# A minibinder interface on a KOW motif-containing protein

The target was a KOW motif-containing protein from Bacillaceae, possibly a single domain of it, with this sequence: MSELEEDKLDIEIEDRIKVVDGEHKGEEGRIVNVYKNTSAIEFDNILTKDKSKYRTVIKHNNYKKID

Design began from a 94-residue minibinder: GGAVIIRLNAPENGAKTAYFTFEIKKGTDLIVLVNTKKLKGELTVKVTIIDDNAKERTKTVKTTKKGTAEVRIKIKVESPYLVRVILTEKLLKN

Predicted complex (target, then binder):
């Protein structure tokens, strides 16, 4: 066991979030993946042409967990 | 790894804009190929890459040529990234 990397983020896949800074400020969605510096977020109310929910990448500091 | 190739069709009559989103595992050359054999106007292909620092890179190609439109982007990151492709067709007036 060379390194034990503990996730310091209190977030996980499927957590509800609200964007608090940046382009999508005020939008809500769910976490679909967690990366080192960002998470992939799927928004509730932004749809693509094929009616799937829009996904983008948001820095951890630019969103907050919500209930 | 090698190049990631995404193959799409240009929007057909009646459709004006199509959105596509892809998650790519790590840095490779990205090639987006759009079939334009039935193109009747001007197609705009807008490809956006978003990396693990939420940095966006966008490359746009416009064409009226039937055949295939290509957008090639060199990827310089070793982390997952998101690709968004927006295809917009505008009918040209005579």
């Amino acid at each position: 066991m060379s390194e034990l990397e503990e996730d310091k983020l209190d977030i996980e896949i499927e957590d509800r979030i609200k964007v608090v800074d940046g382009e999508h400020k005020g939008e809500e969605g769910r976490i679909v993946n967690v990366y080192k510096n960002t998470s992939a977020i799927e928004f509730d109310n932004i749809l693509t042409k094929d009616k799937s929910k829009y996904r983008t990448v948001i820095k951890h500091n630019n969103y907050k967990k919500i209930d | 790894g090698g190049a990631v190739i995404i193959r799409l069709n240009a929007p057909e009559n009646g459709a004006k804009t199509a959105y596509f989103t892809f998650e790519i595992k790590k840095g490779t050359d990205l090639i987006v190929l759009v079939n334009t054999k039935k193109l009747k106007g001007e197609l705009t292909v807008k490809v956006t890459i978003i990396d693990d620092n939420a940095k966006e890179r966008t490359k746009t190609v416009k064409t009226t040529k039937k055949g295939t439109a290509e957008v090639r982007i060199k990827i310089k990151v070793e982390s997952p990234y998101l690709v968004r492709v927006i295809l917009t067709e505008k009918l040209l007036k005579n």

The site on the target comprised strand residues N33, T38, R55, T56, V57 and K59, together with loop residues Y35 to N37, T48 to D50 and S52 to Y54. All structures and effects on binding were computed from modelled interfaces, and none was measured. Each mutant was made from, and compared with, the best design up to that point, called the parent sequence.

## The binder's loop and strand face

D52A+A54L+R84L ranked worse than the starting design. In the parent, binder loop residue D52 had hydrogen-bonded to target N37 and T38, A54 on strand 5 had rested against target K59, and R84 on strand 7 had hydrogen-bonded to target Y54, R55 and T56. The mutant could not be placed reliably. Losing polar anchors was a plausible cause, but no replacement was isolated.

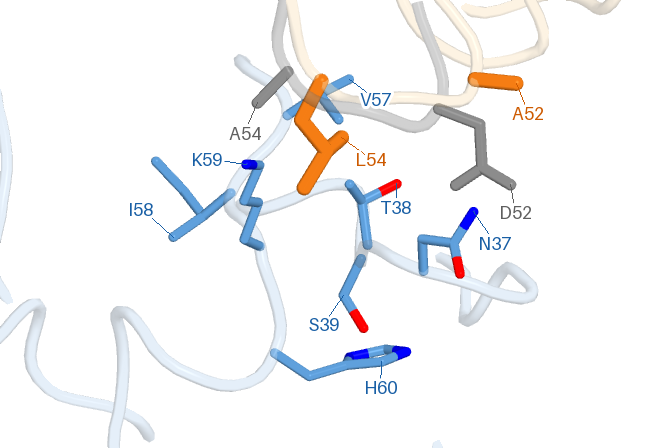
Binder A54L and D52A near target N37, T38, V57 and K59, with old side chains gray, new ones orange and target residues blue. Here and below, any dashes link polar atoms that lie close in one sampled model; the description keeps to bonds found in a majority of the models.

T17I+I50L was strongly favored by the calculation and became the parent sequence. On binder strand 2, residue 17 shifted its contact from target K49 to T48, and Y19 moved from target T48 to R55. On strand 4, leucine 50 met target V57 as isoleucine had. Strand 2 may have settled better against the target, although the two replacements were not separated here.

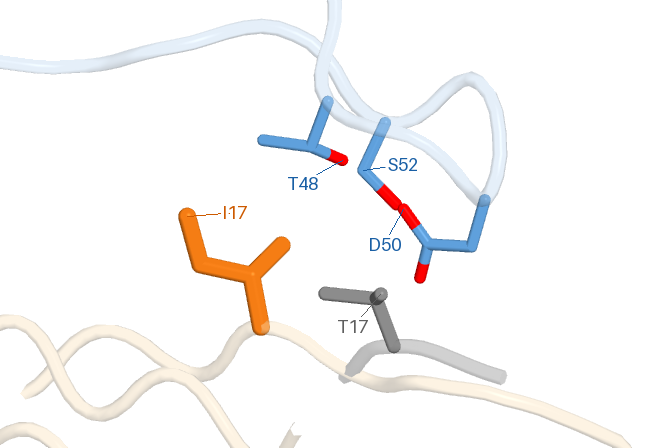
Binder T17I beside target T48, D50 and S52.

I17T+T21E+L50I ranked far worse. Binder I17, T21 and L50 had contacted target T48, Y35 and V57, respectively, whereas the mutant's position was uncertain. Because it also undid both preceding replacements, the decline could not be assigned to the new glutamate.

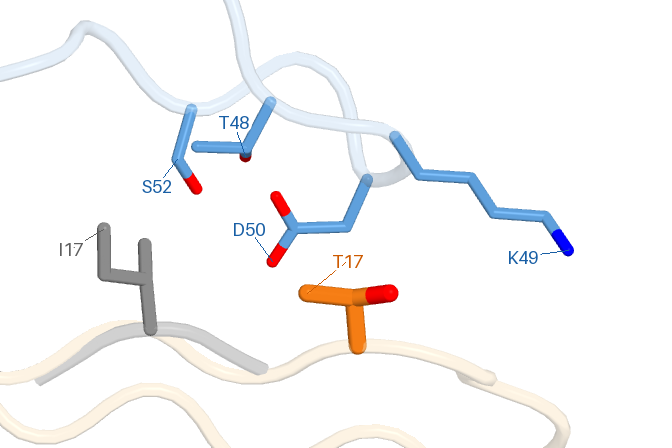
Binder I17T near target T48, K49, D50 and S52.

The calculation strongly disfavored A15K+D52L. Binder A15, on strand 2, had only grazed target D50, but binder D52 had hydrogen-bonded to the target backbone from K36 to T38 and to the T38 side chain. No dependable arrangement emerged for the mutant. A leucine side chain cannot accept hydrogen bonds, making it the likelier cause, though the lysine may have contributed.

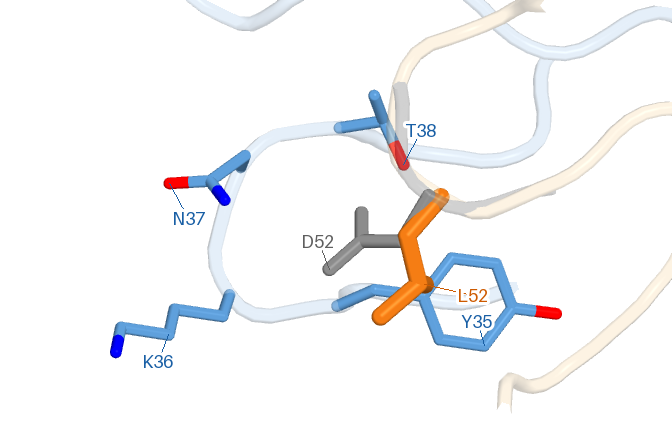
Binder D52L beside target Y35, K36, N37 and T38.

## Strand 2 and the target segment from T48 to R55

Y19F ranked worse. Binder Y19 had lain against target Y54 and R55 while hydrogen-bonding to the backbone of target K53 and R55. Phenylalanine kept the packing but lost the bonds, suggesting that the hydroxyl was useful in this parent.

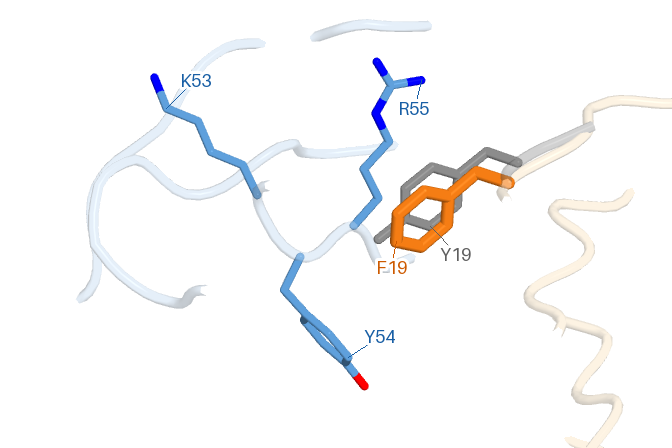
Binder Y19F with target K53, Y54 and R55.

A15Y+I17S+N53Y ranked better, and all three replacements were carried forward. Where alanine had scarcely reached the target, binder Y15 spread across target T48, K49 and D50. Binder S17 retained the contact with target T48 and added hydrogen bonds to T48 and D50. In the binder's loop, Y53 leaned on target N37, which asparagine had only brushed, and binder T21 gained a hydrogen bond to target N33. Fuller coverage of the target's polar loop probably helped, though the gain belonged to the combination.

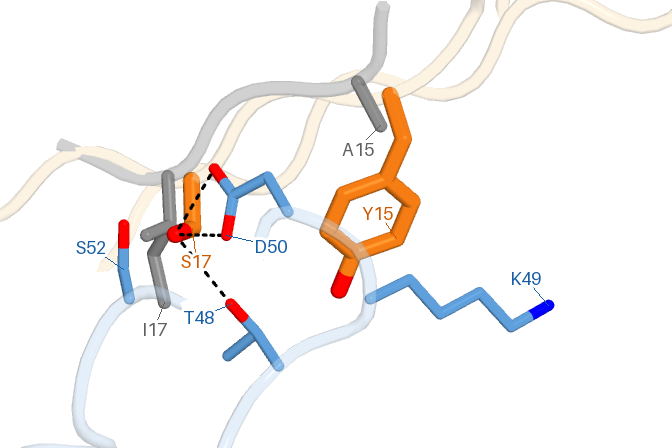
Binder I17S and A15Y along target T48, K49, D50 and S52.

Y19E+R84K was heavily disfavored. Binder E19 hardly reached target R55, giving up the tyrosine's packing and backbone bond. Binder K84 still bonded to the target R55 backbone but lost arginine's contacts with target Y54, and binder Y15 and S17 came away from target T48. Both replacements removed a flat group from beside target Y54, which may have loosened the whole region.

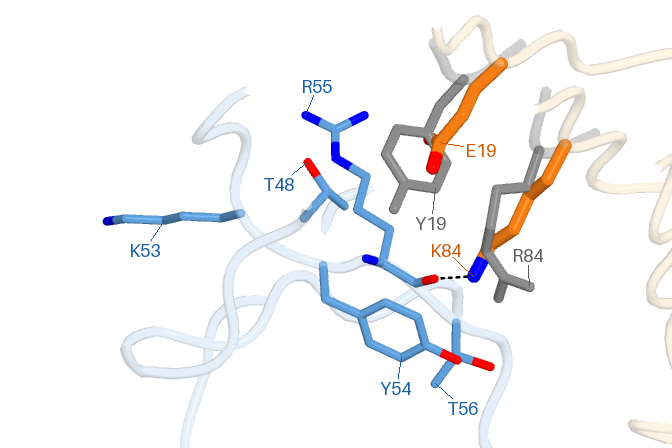
Binder R84K and Y19E around target Y54, R55 and T56.

Y19W+L50I+A54Y ranked below the parent sequence. Binder W19 still lay on target Y54 and R55, but neither it nor binder R84 bonded to the R55 backbone. Binder I50 stayed on target V57, and the new tyrosine at binder position 54 covered target V57 and K59, while binder Y53 lost target N37. The added bulk apparently did not compensate for the disturbed contacts.

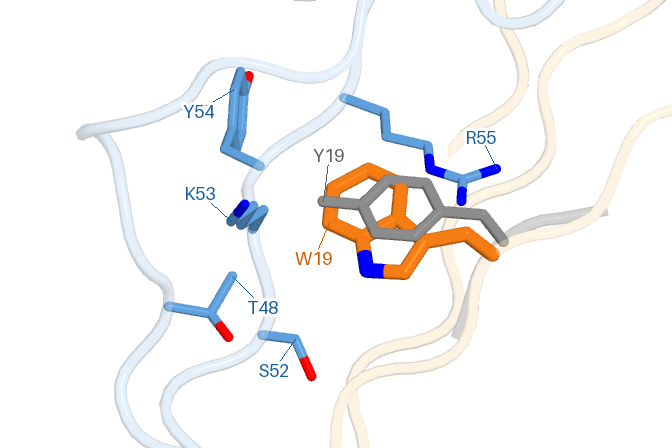
Binder Y19W near target T48, K53, Y54 and R55.

A much worse ranking followed K16D+S17Y+Y19Q. At binder position 16, a lysine at the fringe of target D50 became an aspartate, bringing like charges together. Binder Y17 touched target T48 without serine's hydrogen bonds, and Q19 held target R55 but lost Y54. Binder Y15 also lost target T48, and T21 its bond to target N33. Repulsion and poorer fit could both have contributed.

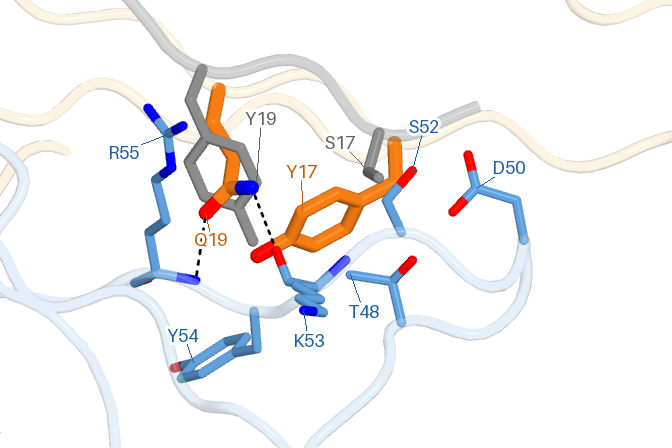
Binder S17Y and Y19Q facing target T48, D50, Y54 and R55.

Y19F, made in the current parent sequence, left the ranking about the same. The bond to the target R55 backbone disappeared again, but the ring now reached target T48 as well as Y54 and R55. The hydroxyl's value thus seemed to depend on its surroundings, perhaps because binder Y15 and S17 now helped secure the strand.

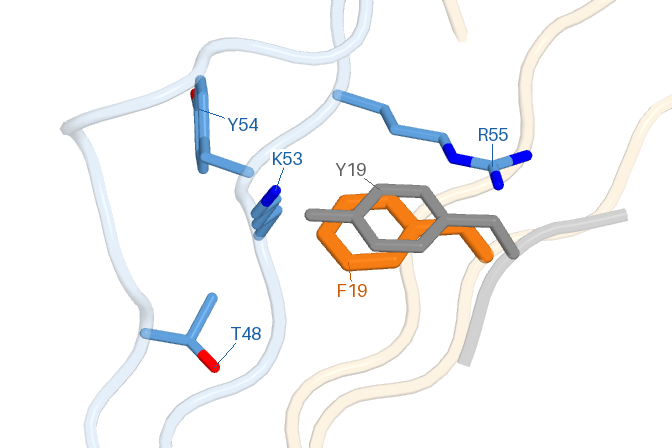
Binder Y19F among target T48, K53, Y54 and R55.

Y15S ranked far worse. Binder Y15 had covered target T48, K49 and D50, whereas serine made no lasting contact. Binder S17 also lost its hold on target T48 and its backbone bond to target D50. New contacts from binder Y19 to target T48 and from binder E23 to target N33 did not compensate. This single replacement implied that the ring both supplied packing and steadied its neighbor.

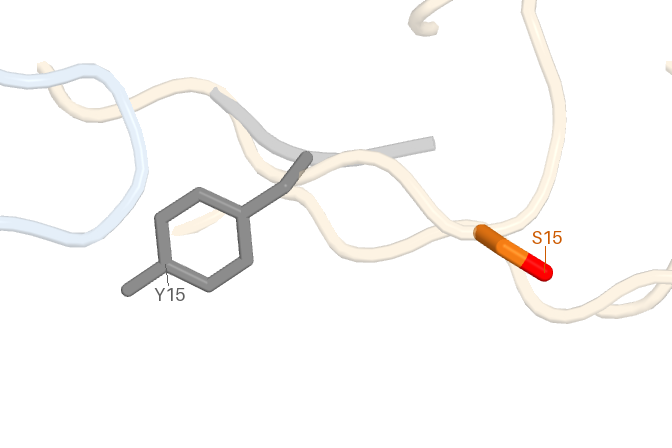
Binder Y15S, with no target residue near enough to be drawn.

The calculation showed no clear preference between Y15F+Y19F and the parent. Binder F15 preserved the packing against target T48 to D50, and F19 that against target Y54 and R55, without the backbone bond. In this background the rings appeared to matter more than their hydroxyls.

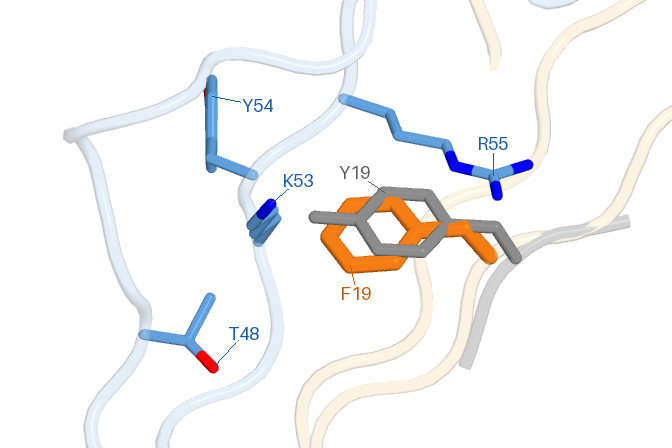
Binder Y19F in the double mutant, beside target T48, K53, Y54 and R55.

## The loop and strand 7 around target N37 and V57

D52T+Y53A+L82Y was strongly disfavored. Binder D52 had hydrogen-bonded to target K36, N37 and T38, Y53 had contacted target N37, and L82 had sat against target R55 to V57. The mutant's binding geometry was too uncertain to interpret. As with the earlier losses of D52, the accompanying replacements prevented a firm attribution.

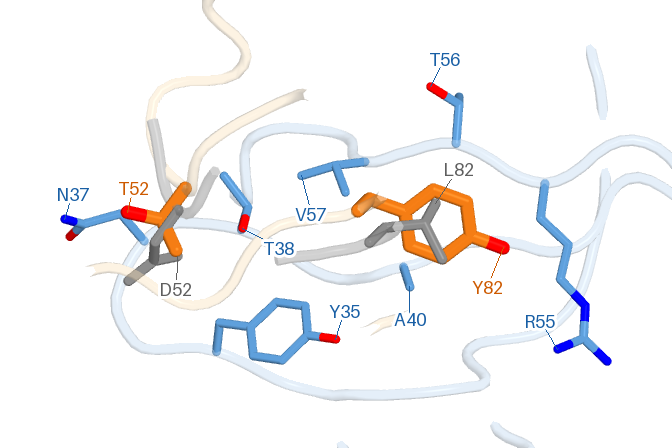
Binder D52T and L82Y near target N37, T38 and R55 to V57.

L82F alone also ranked far worse. Phenylalanine kept leucine's contacts with target R55 to V57 and reached target A40, while binder T21 gained a hydrogen bond to target Y35. These contacts did not explain the decline, although a rigid ring may have fitted poorly there.

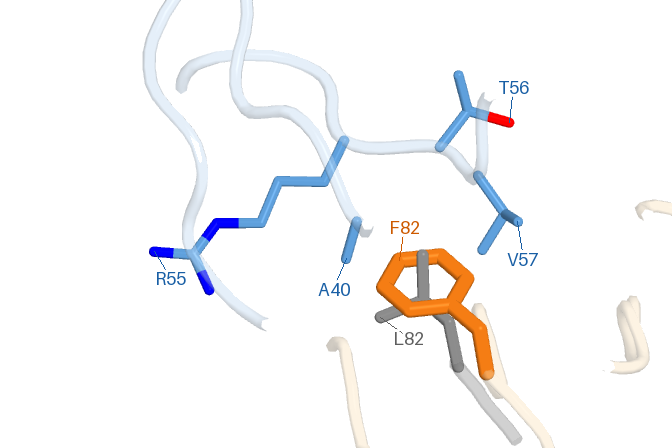
Binder L82F against target A40, R55, T56 and V57.

## Side chains on strands 2 and 4

S17T was favored and entered the parent sequence. Threonine kept serine's hydrogen bonds to target T48 and D50. Binder Y19 gained a bond to the target K53 backbone, and binder A54 settled against target V57. Threonine's branched side chain suits a strand and may have held the hydroxyl more steadily. Position 17 thereby regained its starting residue, now making bonds it had originally lacked.

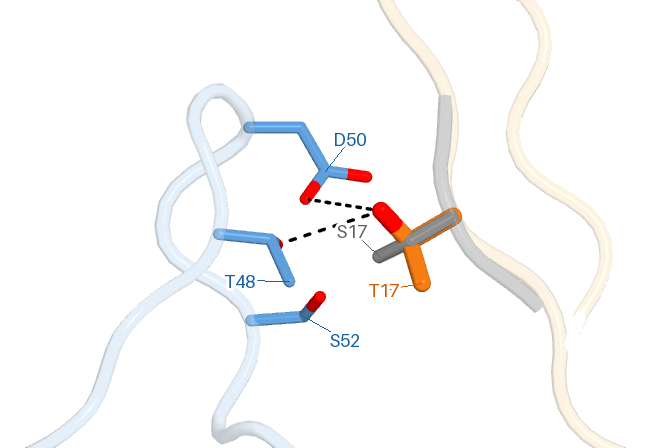
Binder S17T next to target T48, D50 and S52.

With L50I the ranking was essentially unchanged, and leucine was retained. Isoleucine maintained the contact with target V57 and added T56, so either aliphatic shape seemed acceptable. This hinted that T17I had driven the early gain from T17I+I50L, although the background had since changed.

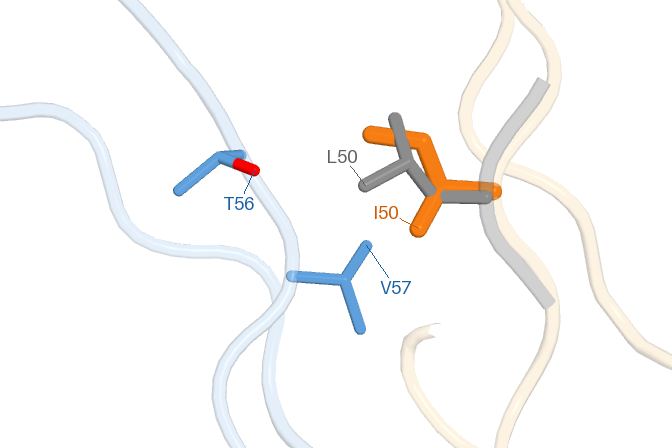
Binder L50I beside target T56 and V57.

T17H+Y19M ranked much worse. Binder H17 contacted target T48 and Y54 and kept its backbone bond to target D50, but lost threonine's side-chain bonds. Binder M19 lay on target Y54 and R55 without bonding to the target backbone, and binder A54 left target V57. The loss of hydrogen bonds and of the ring at position 19 offered a likely explanation.

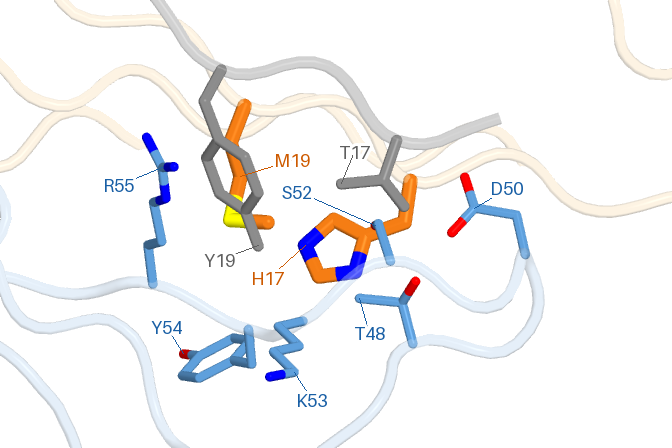
Binder T17H and Y19M near target T48, D50, K53, Y54 and R55.

## The interface as a whole

The best design was the S17T mutant, which ranked far better than the start and differed from it by A15Y+I50L+N53Y. Its interface was predicted with confidence, and its sequence was: GGAVIIRLNAPENGYKTAYFTFEIKKGTDLIVLVNTKKLKGELTVKVTILDDYAKERTKTVKTTKKGTAEVRIKIKVESPYLVRVILTEKLLKN

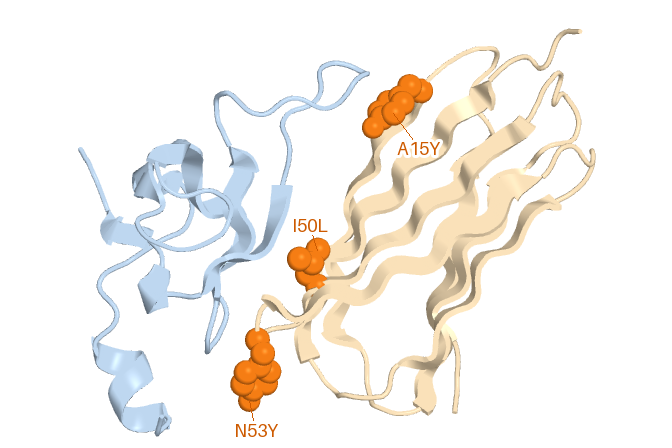
The final complex, with the target pale blue, the binder pale orange and side chains that differ from the start as orange spheres.

Along the target segment from T48 to R55, the predictions favored an aromatic ring at binder position 15, a small hydroxyl-bearing residue at 17, preferably threonine, and tyrosine at 19. Phenylalanine served about equally at 15 and 19 in the parent carrying S17. Binder R84 completed this patch at target Y54 and R55, though it was never replaced alone.

Around target V57, the favored designs had leucine at binder position 82, leucine or isoleucine at 50, and alanine at 54. Near target Y35 to T38, the best design used binder D52 for hydrogen bonding and Y53 and P80 for packing, although their individual contributions were not isolated.

The predictions argued most directly against serine at binder position 15 and phenylalanine at 82. Combined replacements also suggested avoiding the loss of D52 or R84, rings at 17, residues other than tyrosine or phenylalanine at 19, and an acidic side chain beside target D50.